# Reshaping a nanobody against a YHS domain protein

The target was a YHS domain-containing (seleno)protein from an unclassified Mesorhizobium, and the sequence used may represent just one domain of it. The binding site lay mainly along a helical stretch near its C-terminus, where charged and hydrophobic side chains sit close together.

Target sequence: MLAAPGLARATDLINQSSDGIAIRGYDTVAYFTDAKAVKGSEEFSYTWLGATWHFASAKHRDLFASDPVKYAPQYGGYCSDAMVDGFTANANPEAWRIVEGKLYLNTSQAALLEWELNTAEEIERADFQWGVIKANLTH

Starting binder, a 116-residue nanobody: EVQLVESGGGLVQAGGSLRLFCAASGFTVSKYLMAWLRQAPGKRREWVALIYRSGSTRYADSVKDRFTISRDNAKNTVSLQMNSLKPEDTAIYFCARGEKDNDVLWGQGTQVTVSS

Co-folded model of the target and the binder:
């Protein structure tokens, strides 16, 4: 067991692999600059909020480091549709959308399209649910 | 100033009913998602019921068909009618308002104790 003594492993603030890699190693800056899902490299990395983030270039890493909140996905990179119901579920980095300058991830393209049809209420509810989850993680 | 104040908590026998009230000041409840959450001893806060700006409602499975959230826009309040109460419903109940930046405005909470 690798967890600290006396504590059960809790939901991470950032959706990350067991070895601490955020968002399955995808370059989250590329969604904004290139409008596409791009796998990053361990060569270009940055540690933020307890996770290691990978980027496709030093330029993208430096952009992220300068403003991580701008380039990170909403809800820690957990699925936006599942967040509507207050669950942290893994997301597919290929199923993404930027809405009003904010990056959202989903489990599939189909889930993304359904989510888009009701975006105002879905975002409102997911924002609330994530706020509750964060409060529980920090006490 | 903006605040939420819960009331209506107390001690009630299993199978009984209780109605909680949340008085809001400094903002209009109908312009926000409003919710009730609860926290049992040693547990995390969990949502119980919510009402969208549209008036649509959602409930956690554990309270569905027993609890009803409602909104009184004239009085600027949100309430939670709790029927068929069980000992498992014992908790501090919080009124909450959603925020755009993933923050949540909380009330002080009101204690509900259900005895068997």
């Amino acid at each position: 067991m690798l967890a600290a003594p006396g504590l059960a492993r809790a939901t991470d603030l950032i959706n990350q692999s067991s070895d601490g890699i955020a968002i399955r190693g995808y370059d989250t800056v590329a969604y904004f600059t290139d409008a596409k899902a791009v796998k990053g490299s361990e060569e270009f990395s940055y540690t933020w909020l307890g996770a290691t983030w990978h980027f496709a270039s030093a330029k993208h890493r430096d952009l992220f480091a300068s403003d991580p909140v701008k380039y990170a996905p909403q809800y820690g990179g957990y699925c936006s549709d599942a967040m509507v119901d207050g669950f942290t579920a893994n997301a597919n980095p290929e199923a993404w959308r930027i809405v009003e300058g904010k990056l959202y991830l989903n489990t599939s393209q189909a889930a993304l399209l359904e989510w888009e049809l009701n975006t105002a209420e879905e975002i409102e509810r997911a924002d609330f649910q994530w706020g509750v989850i964060k409060a529980n993680l920090t006490h | 100033e903006v605040q939420l104040v819960e009331s209506g908590g107390g001690l009630v026998q299993a199978g009984g009913s209780l109605r909680l009230f949340c008085a809001a000041s400094g903002f209009t409840v109908s312009k926000y998602l409003m919710a009730w959450l609860r926290q049992a001893p040693g547990k995390r806060r969990e949502w119980v019921a919510l009402i969208y700006r549209s008036g649509s409602t959602r409930y956690a499975d554990s309270v569905k068909d027993r609890f009803t959230i409602s909104r009184d826009n004239a009085k600027n309040t949100v309430s939670l009618q709790m029927n068929s109460l069980k000992p498992e419903d014992t908790a501090i109940y919080f009124c909450a308002r959603g925020e755009k930046d993933n923050d949540v405005l909380w009330g002080q909470g009101t204690q509900v104790t259900v005895s068997s």

Residues are numbered sequentially along each chain, not by an antibody scheme. All structures and outcomes here were predicted by computation, and none was measured in an experiment.

At the start, the binder's Leu33, Ala35, Leu37, Ala96 and Val104 surrounded target Phe128. The binder's second complementarity-determining loop, CDR2, faced target Glu121, Glu124 and Arg125, while CDR3 reached target Asp127 and Trp130. Each round applied one or more swaps to the working design, meaning the best design so far.

## Round 1: R53T

Following R53T, the binder was predicted to bind about as tightly as the starting design. Binder Arg53 in CDR2 had formed a salt bridge with target Glu124. Threonine kept the packing there and made hydrogen bonds instead, although binder Leu33 and Asn102 lost hydrogen bonding. The gains may have offset the losses, and Arg53 stayed.

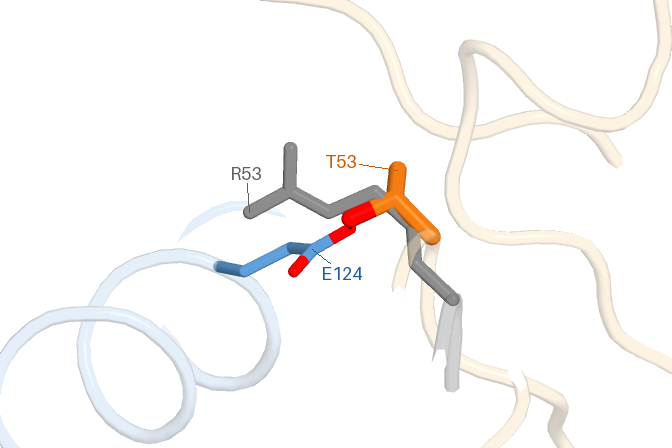
R53T beside target Glu124, with the old side chain in gray, the new one in orange and the target in blue. Here and below, any dashes link polar atoms that lie close in one sampled model; some don't hold up in repeat predictions, and the text doesn't count them.

## Round 2: L33I

On evaluation, L33I was predicted to bind more weakly than the working design and was dropped. Binder Leu33 in CDR1 had rested against target Glu124 and Phe128, with a backbone hydrogen bond to the glutamate. The variant could not be placed reliably, so its contacts were unknown. Isoleucine branches closer to the backbone than leucine does, which may have fitted poorly here.

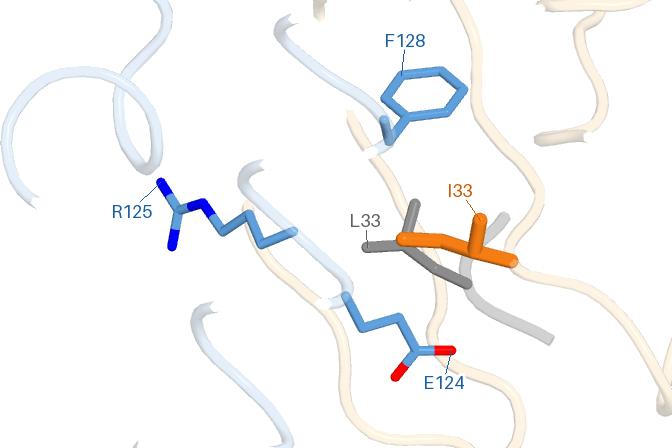
L33I with target Glu124, Arg125 and Phe128.

## Round 3: L33F

Judged against the working design, the L33F variant's modelled hold was neither firmer nor looser. Phenylalanine still touched target Glu124 and Phe128 and also reached Arg125, but the backbone hydrogen bond disappeared. The position apparently had room for a larger hydrophobic group without profiting from it. Leucine remained.

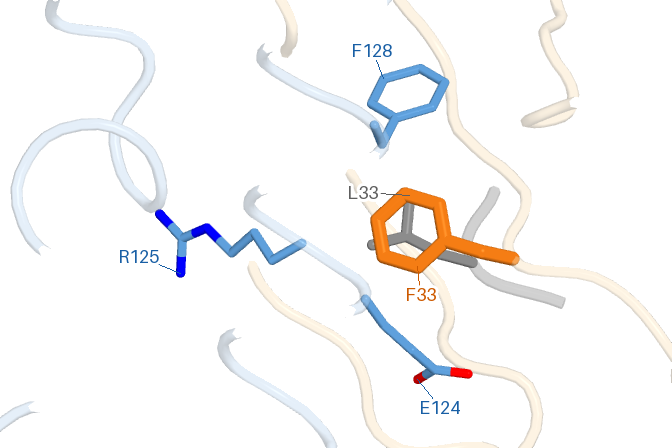
L33F with target Glu124, Arg125 and Phe128.

## Round 4: T57P + N102Q

Following T57P + N102Q, the binder was expected to bind more tightly, and both swaps were carried forward. Binder Asn102 in CDR3 had hydrogen-bonded to target Asp127 and packed against it and Trp130. Glutamine, one carbon longer, kept those partners and added a hydrogen bond to target Gln74, packing against Tyr75 and a backbone hydrogen bond to Lys134. Elsewhere, binder Val104 reached target Val132, and binder Leu33 lost its backbone hydrogen bond.

Binder position 57 in CDR2 made no lasting target contact before or after. Glutamine's reach was therefore the more visible explanation, but proline could have helped by stiffening the backbone, and neither swap was tested alone.

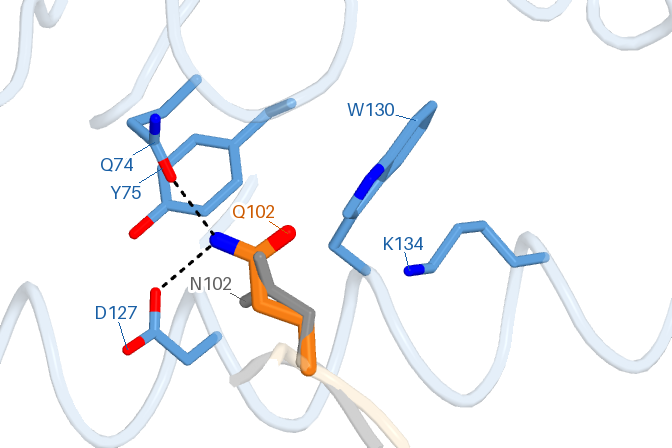
N102Q with target Gln74, Tyr75, Asp127, Trp130 and Lys134.

## Round 5: G98L

When evaluated, G98L was predicted to bind more strongly and became the working design. Binder Gly98 in CDR3, having no side chain, had only grazed target Phe128. Leucine lay against target Glu124, Asp127 and Phe128, plausibly filling space beside the ring. The binder's framework adjusted too: its Trp47 met target Phe128, and its Trp106 moved from target Val132 to Ala135. Binder Val104 also left target Val132.

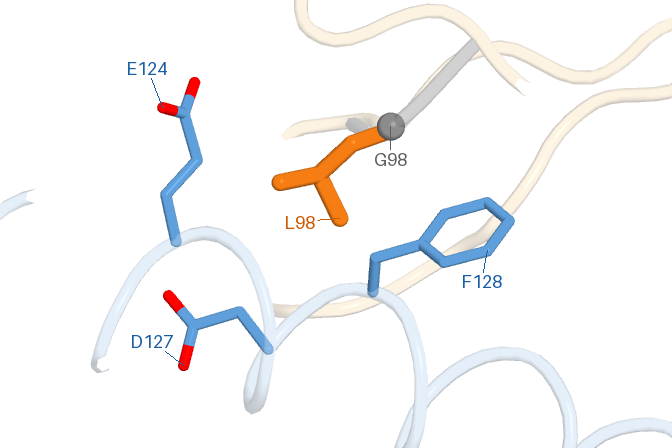
G98L with target Glu124, Asp127 and Phe128.

## Round 6: Y52K + R58I + L98F

Against the working design, the Y52K + R58I + L98F variant's predicted hold was far looser, and it was discarded. Binder Tyr52 and Arg58 in CDR2 had both leaned on target Arg125, with the tyrosine also touching Glu121, while binder Leu98 covered target Phe128. No dependable structure emerged for the variant. A new positive charge near target Arg125 or crowding by phenylalanine might have contributed, but the swaps could not be separated.

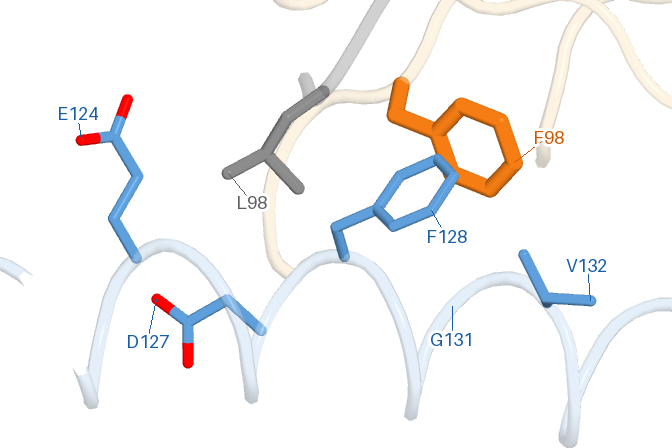
L98F with target Glu124, Asp127, Phe128, Gly131 and Val132.

## Round 7: L33I + L98V

Following L33I + L98V, the binder was predicted to bind far less tightly, so both leucines stayed. Each had touched target Glu124 and Phe128, and the variant's position on the target was uncertain. Both replacements branch at the beta carbon, next to the backbone, and may have covered that surface poorly. Isoleucine had already fared badly alone in round 2, and valine's share was not isolated.

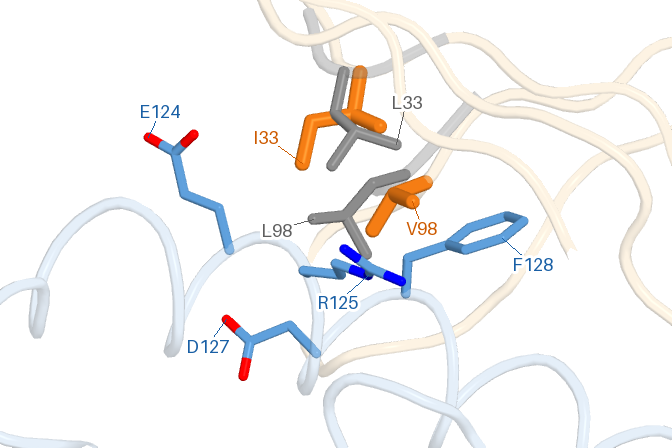
L33I + L98V with target Glu124, Arg125, Asp127 and Phe128.

## Round 8: R53G + R58Y + L98I

Evaluation of R53G + R58Y + L98I gave weaker predicted binding, and the working design stood. Binder Gly53 gave up the salt bridge to target Glu124, and binder Ile98 lost that glutamate too, though it still touched target Asp127 and Phe128. Binder Tyr58 packed against target Arg125 without arginine's like charge, while binder Ser54 lost its hydrogen bond to target Glu121. Loosening contact with the glutamates may have outweighed any relief from repulsion.

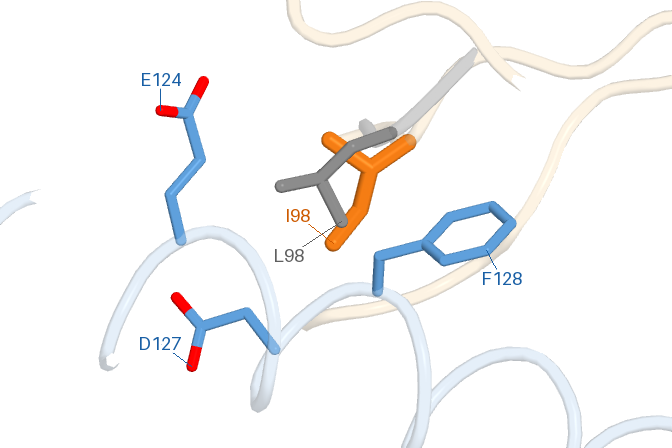
L98I with target Glu124, Asp127 and Phe128.

## Round 9: L98F

Compared with the working design, the L98F variant's computed hold was looser, and the swap was rejected. Phenylalanine touched the same target residues as leucine, and binder Leu50 gained contact with target Phe128. However, binder Gln102 lost target Gln74 and Tyr75, and binder Ser54 lost its bond to target Glu121. The rigid ring may have nudged the binder enough to disturb contacts farther away.

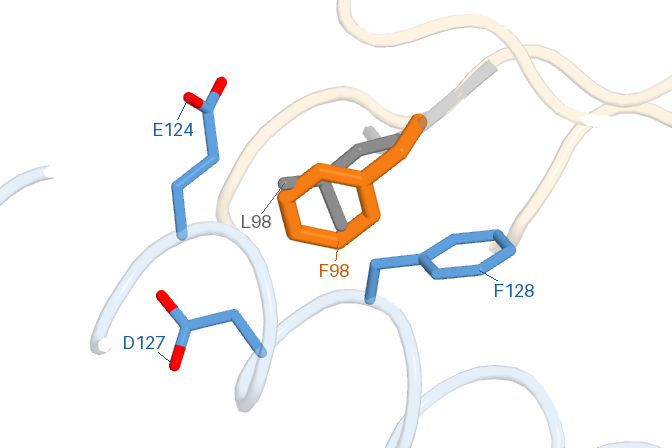
L98F with target Glu124, Asp127 and Phe128.

## Round 10: R58K + L98Y + Q102R

Following R58K + L98Y + Q102R, the binder was expected to bind less tightly, and none of the swaps was kept. Binder Lys58 left a positive charge beside target Arg125, and binder Tyr98 kept leucine's partners while adding a hydrogen bond to target Asp127. Binder Arg102, however, held none of glutamine's contacts with target Gln74, Tyr75, Asp127 and Trp130, a plausible cost. Nearby, target Lys102 formed a salt bridge with binder Asp101 but also came close to the like charge of binder Lys100.

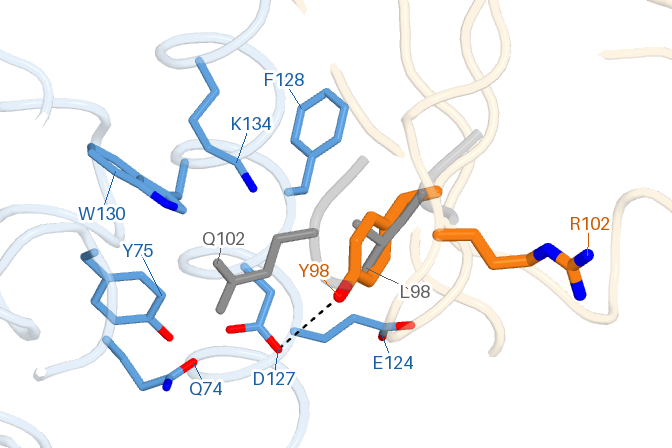
L98Y + Q102R with target Gln74, Tyr75, Glu124, Asp127, Phe128 and Trp130.

## Round 11: R58M + L98M

Once evaluated, R58M + L98M was predicted to bind more weakly and was set aside. Binder Met58 kept its packing against target Arg125 and removed the like charge. Binder Met98 kept target Asp127 and Phe128 but lost Glu124. That loss, or the cost of ordering flexible methionines, may have mattered, though the small contact changes did not settle it.

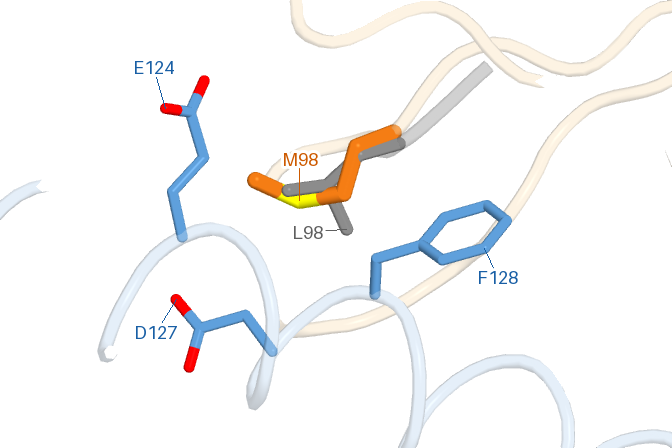
L98M with target Glu124, Asp127 and Phe128.

## Round 12: Y52R + Q102V + V104H

Judged against the working design, the Y52R + Q102V + V104H variant's modelled hold was far looser, and it was dropped. With no trustworthy placement, only the old contacts offered clues. Binder Arg52 would have brought positive charge near target Arg125, and binder Val102 could not have reproduced glutamine's side-chain hydrogen bonds to target Gln74 and Asp127. Binder His104 put a larger, polar ring where valine had fitted against target Phe128 and Gly131. Any of these could have hurt.

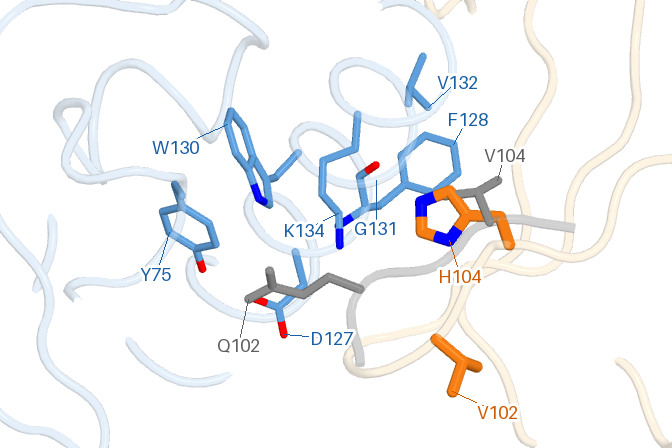
Q102V + V104H, laid onto the earlier design's pose, with target Tyr75, Asp127, Phe128, Trp130 and Gly131.

## Round 13: Y52L

Following Y52L, the binder was predicted to bind more tightly, and the swap joined the working design. Leucine kept tyrosine's contacts with target Glu121 and Arg125 and added Glu124, with which binder Arg53 also gained packing and a backbone hydrogen bond. Binder Leu50 shifted from target Arg125 to Phe128, and binder Ser54 lost its bond to target Glu121. Charged side chains have nonpolar stems, and a smaller aliphatic residue may have let CDR2 settle more closely against them.

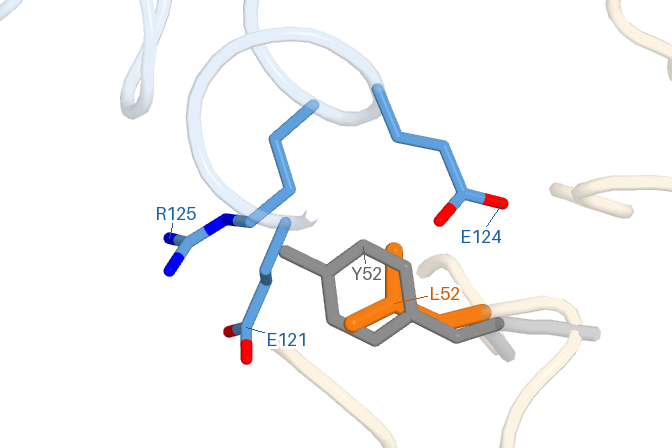
Y52L with target Glu121, Glu124 and Arg125.

## Round 14: L98Y

Evaluated alone, L98Y gave weaker computed binding and was not adopted. Binder Leu98 now touched target Asp127 and Phe128, and tyrosine added packing against target Glu124 and a hydrogen bond to Asp127. Yet binder Leu52 and Arg53 lost their packing against that glutamate, along with the arginine's backbone hydrogen bond. Despite some new packing by binder Leu33 and Trp106, an aromatic ring here again seemed to unsettle other contacts.

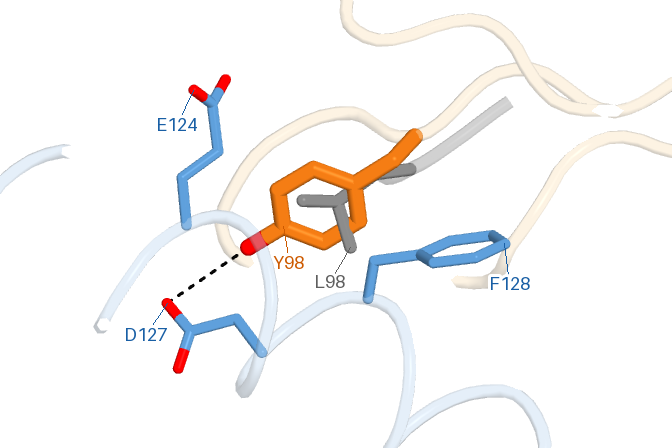
L98Y with target Glu124, Asp127 and Phe128.

## Round 15: L33M + Q102T

Beside the working design, the L33M + Q102T variant's predicted hold was about the same, so neither swap was carried forward. Binder Met33 added contact with target Arg125. Binder Thr102 still packed against target Asp127 and Trp130 and hydrogen-bonded to Lys134, but lost Gln74, Tyr75 and the bond to Asp127. These changes, with some rearrangement around target Glu124 and Phe128, may have balanced out.

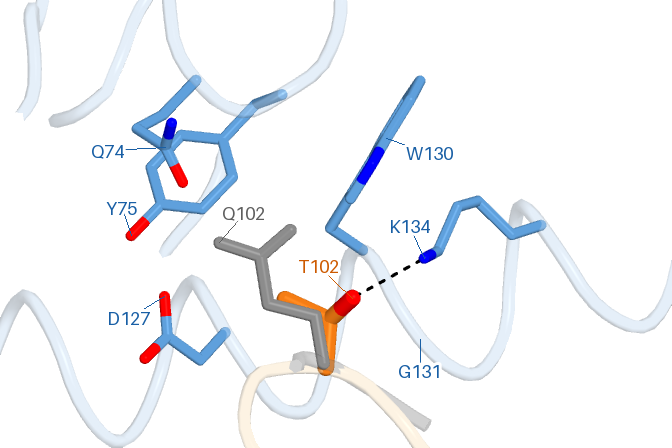
Q102T with target Gln74, Tyr75, Asp127, Trp130 and Lys134.

## Round 16: L52V + L98G + D103N

Following L52V + L98G + D103N, the binder was expected to bind more tightly, and all three swaps were kept. Binder Val52 retained target Glu121, Glu124 and Arg125. The restored binder Gly98 only brushed target Phe128, but binder Ala96 now packed against that ring as binder Leu50 left it. Binder position 103 in CDR3 shed its negative charge and remained in marginal contact with target Lys134.

Binder Leu33 also reached target Arg125, and binder Gln102 gained a backbone hydrogen bond to target Lys134. The smaller side chains may have allowed a closer overall fit, but the contacts did not fully explain why a previously helpful leucine could be spared.

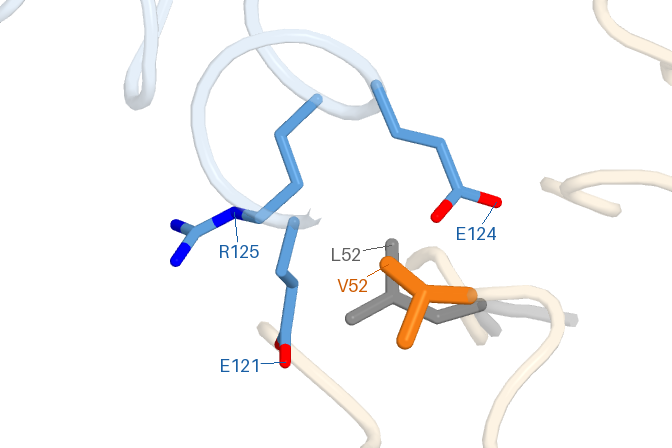
L52V with target Glu121, Glu124 and Arg125.

## Round 17: R58E

On evaluation, R58E was predicted to bind about as strongly as the working design, so arginine stayed. Binder Arg58 sat near the like charge of target Arg125, but by now it also formed a salt bridge with target Glu121. Glutamate bridged to target Arg125 instead. With opposite charges side by side on the target, the reversal apparently just exchanged partners.

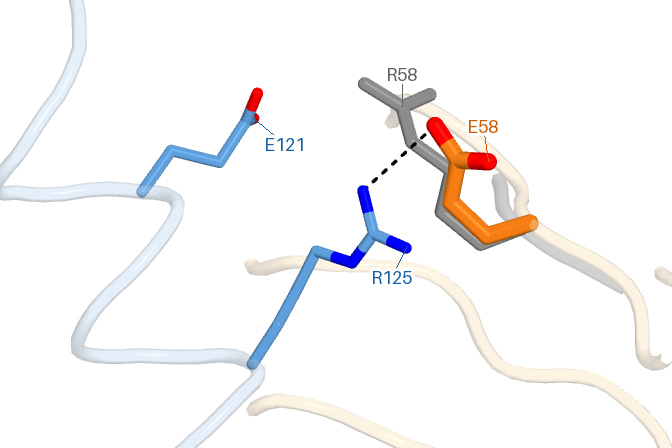
R58E with target Glu121 and Arg125.

## The final design: Y52V + T57P + N102Q + D103N

The best design came from round 16 and was predicted to bind far better than the start, with a confidently modelled interface. Binder position 98 had returned to its original glycine.

Final sequence: EVQLVESGGGLVQAGGSLRLFCAASGFTVSKYLMAWLRQAPGKRREWVALIVRSGSPRYADSVKDRFTISRDNAKNTVSLQMNSLKPEDTAIYFCARGEKDQNVLWGQGTQVTVSS

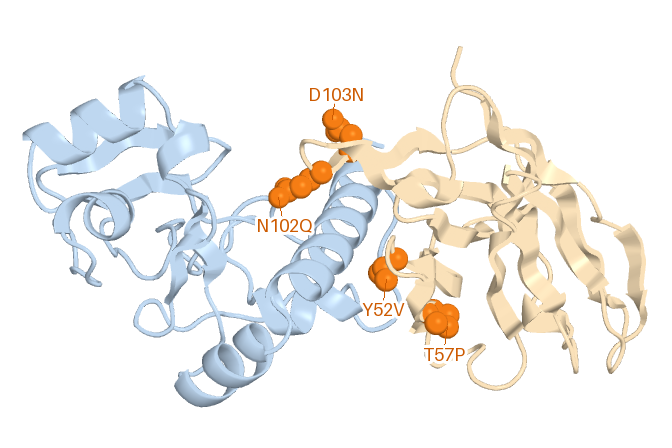
The final complex, with the target in pale blue, the binder in pale orange and side chains that differ from the start as orange spheres.

## What this target wants from a binder

The predictions favored a hydrophobic cradle for target Phe128, supplied by binder Leu33, Ala35, Leu37, Ala96 and Val104. Binder position 33 tolerated phenylalanine and, in combination, methionine, whereas both variants carrying isoleucine fared worse.

Against target Glu121, Glu124 and Arg125, they favored a compact aliphatic residue, leucine or valine, at binder position 52. Lysine and arginine there appeared only in combinations that fared far worse. Binder position 53 did about equally well with arginine or threonine engaging target Glu124, and binder position 58 accepted either charge.

At binder position 102, the favored designs carried glutamine, a neutral polar side chain long enough to link target Asp127 and Trp130 with the loop at Gln74 and Tyr75. Threonine broke even in one combination, while arginine and valine appeared only in losing ones.

Binder position 98 depended on its surroundings: leucine helped alone, yet glycine served in the best design. The predictions favored avoiding aromatic rings there, since both kept their local packing while contacts elsewhere in the interface were lost.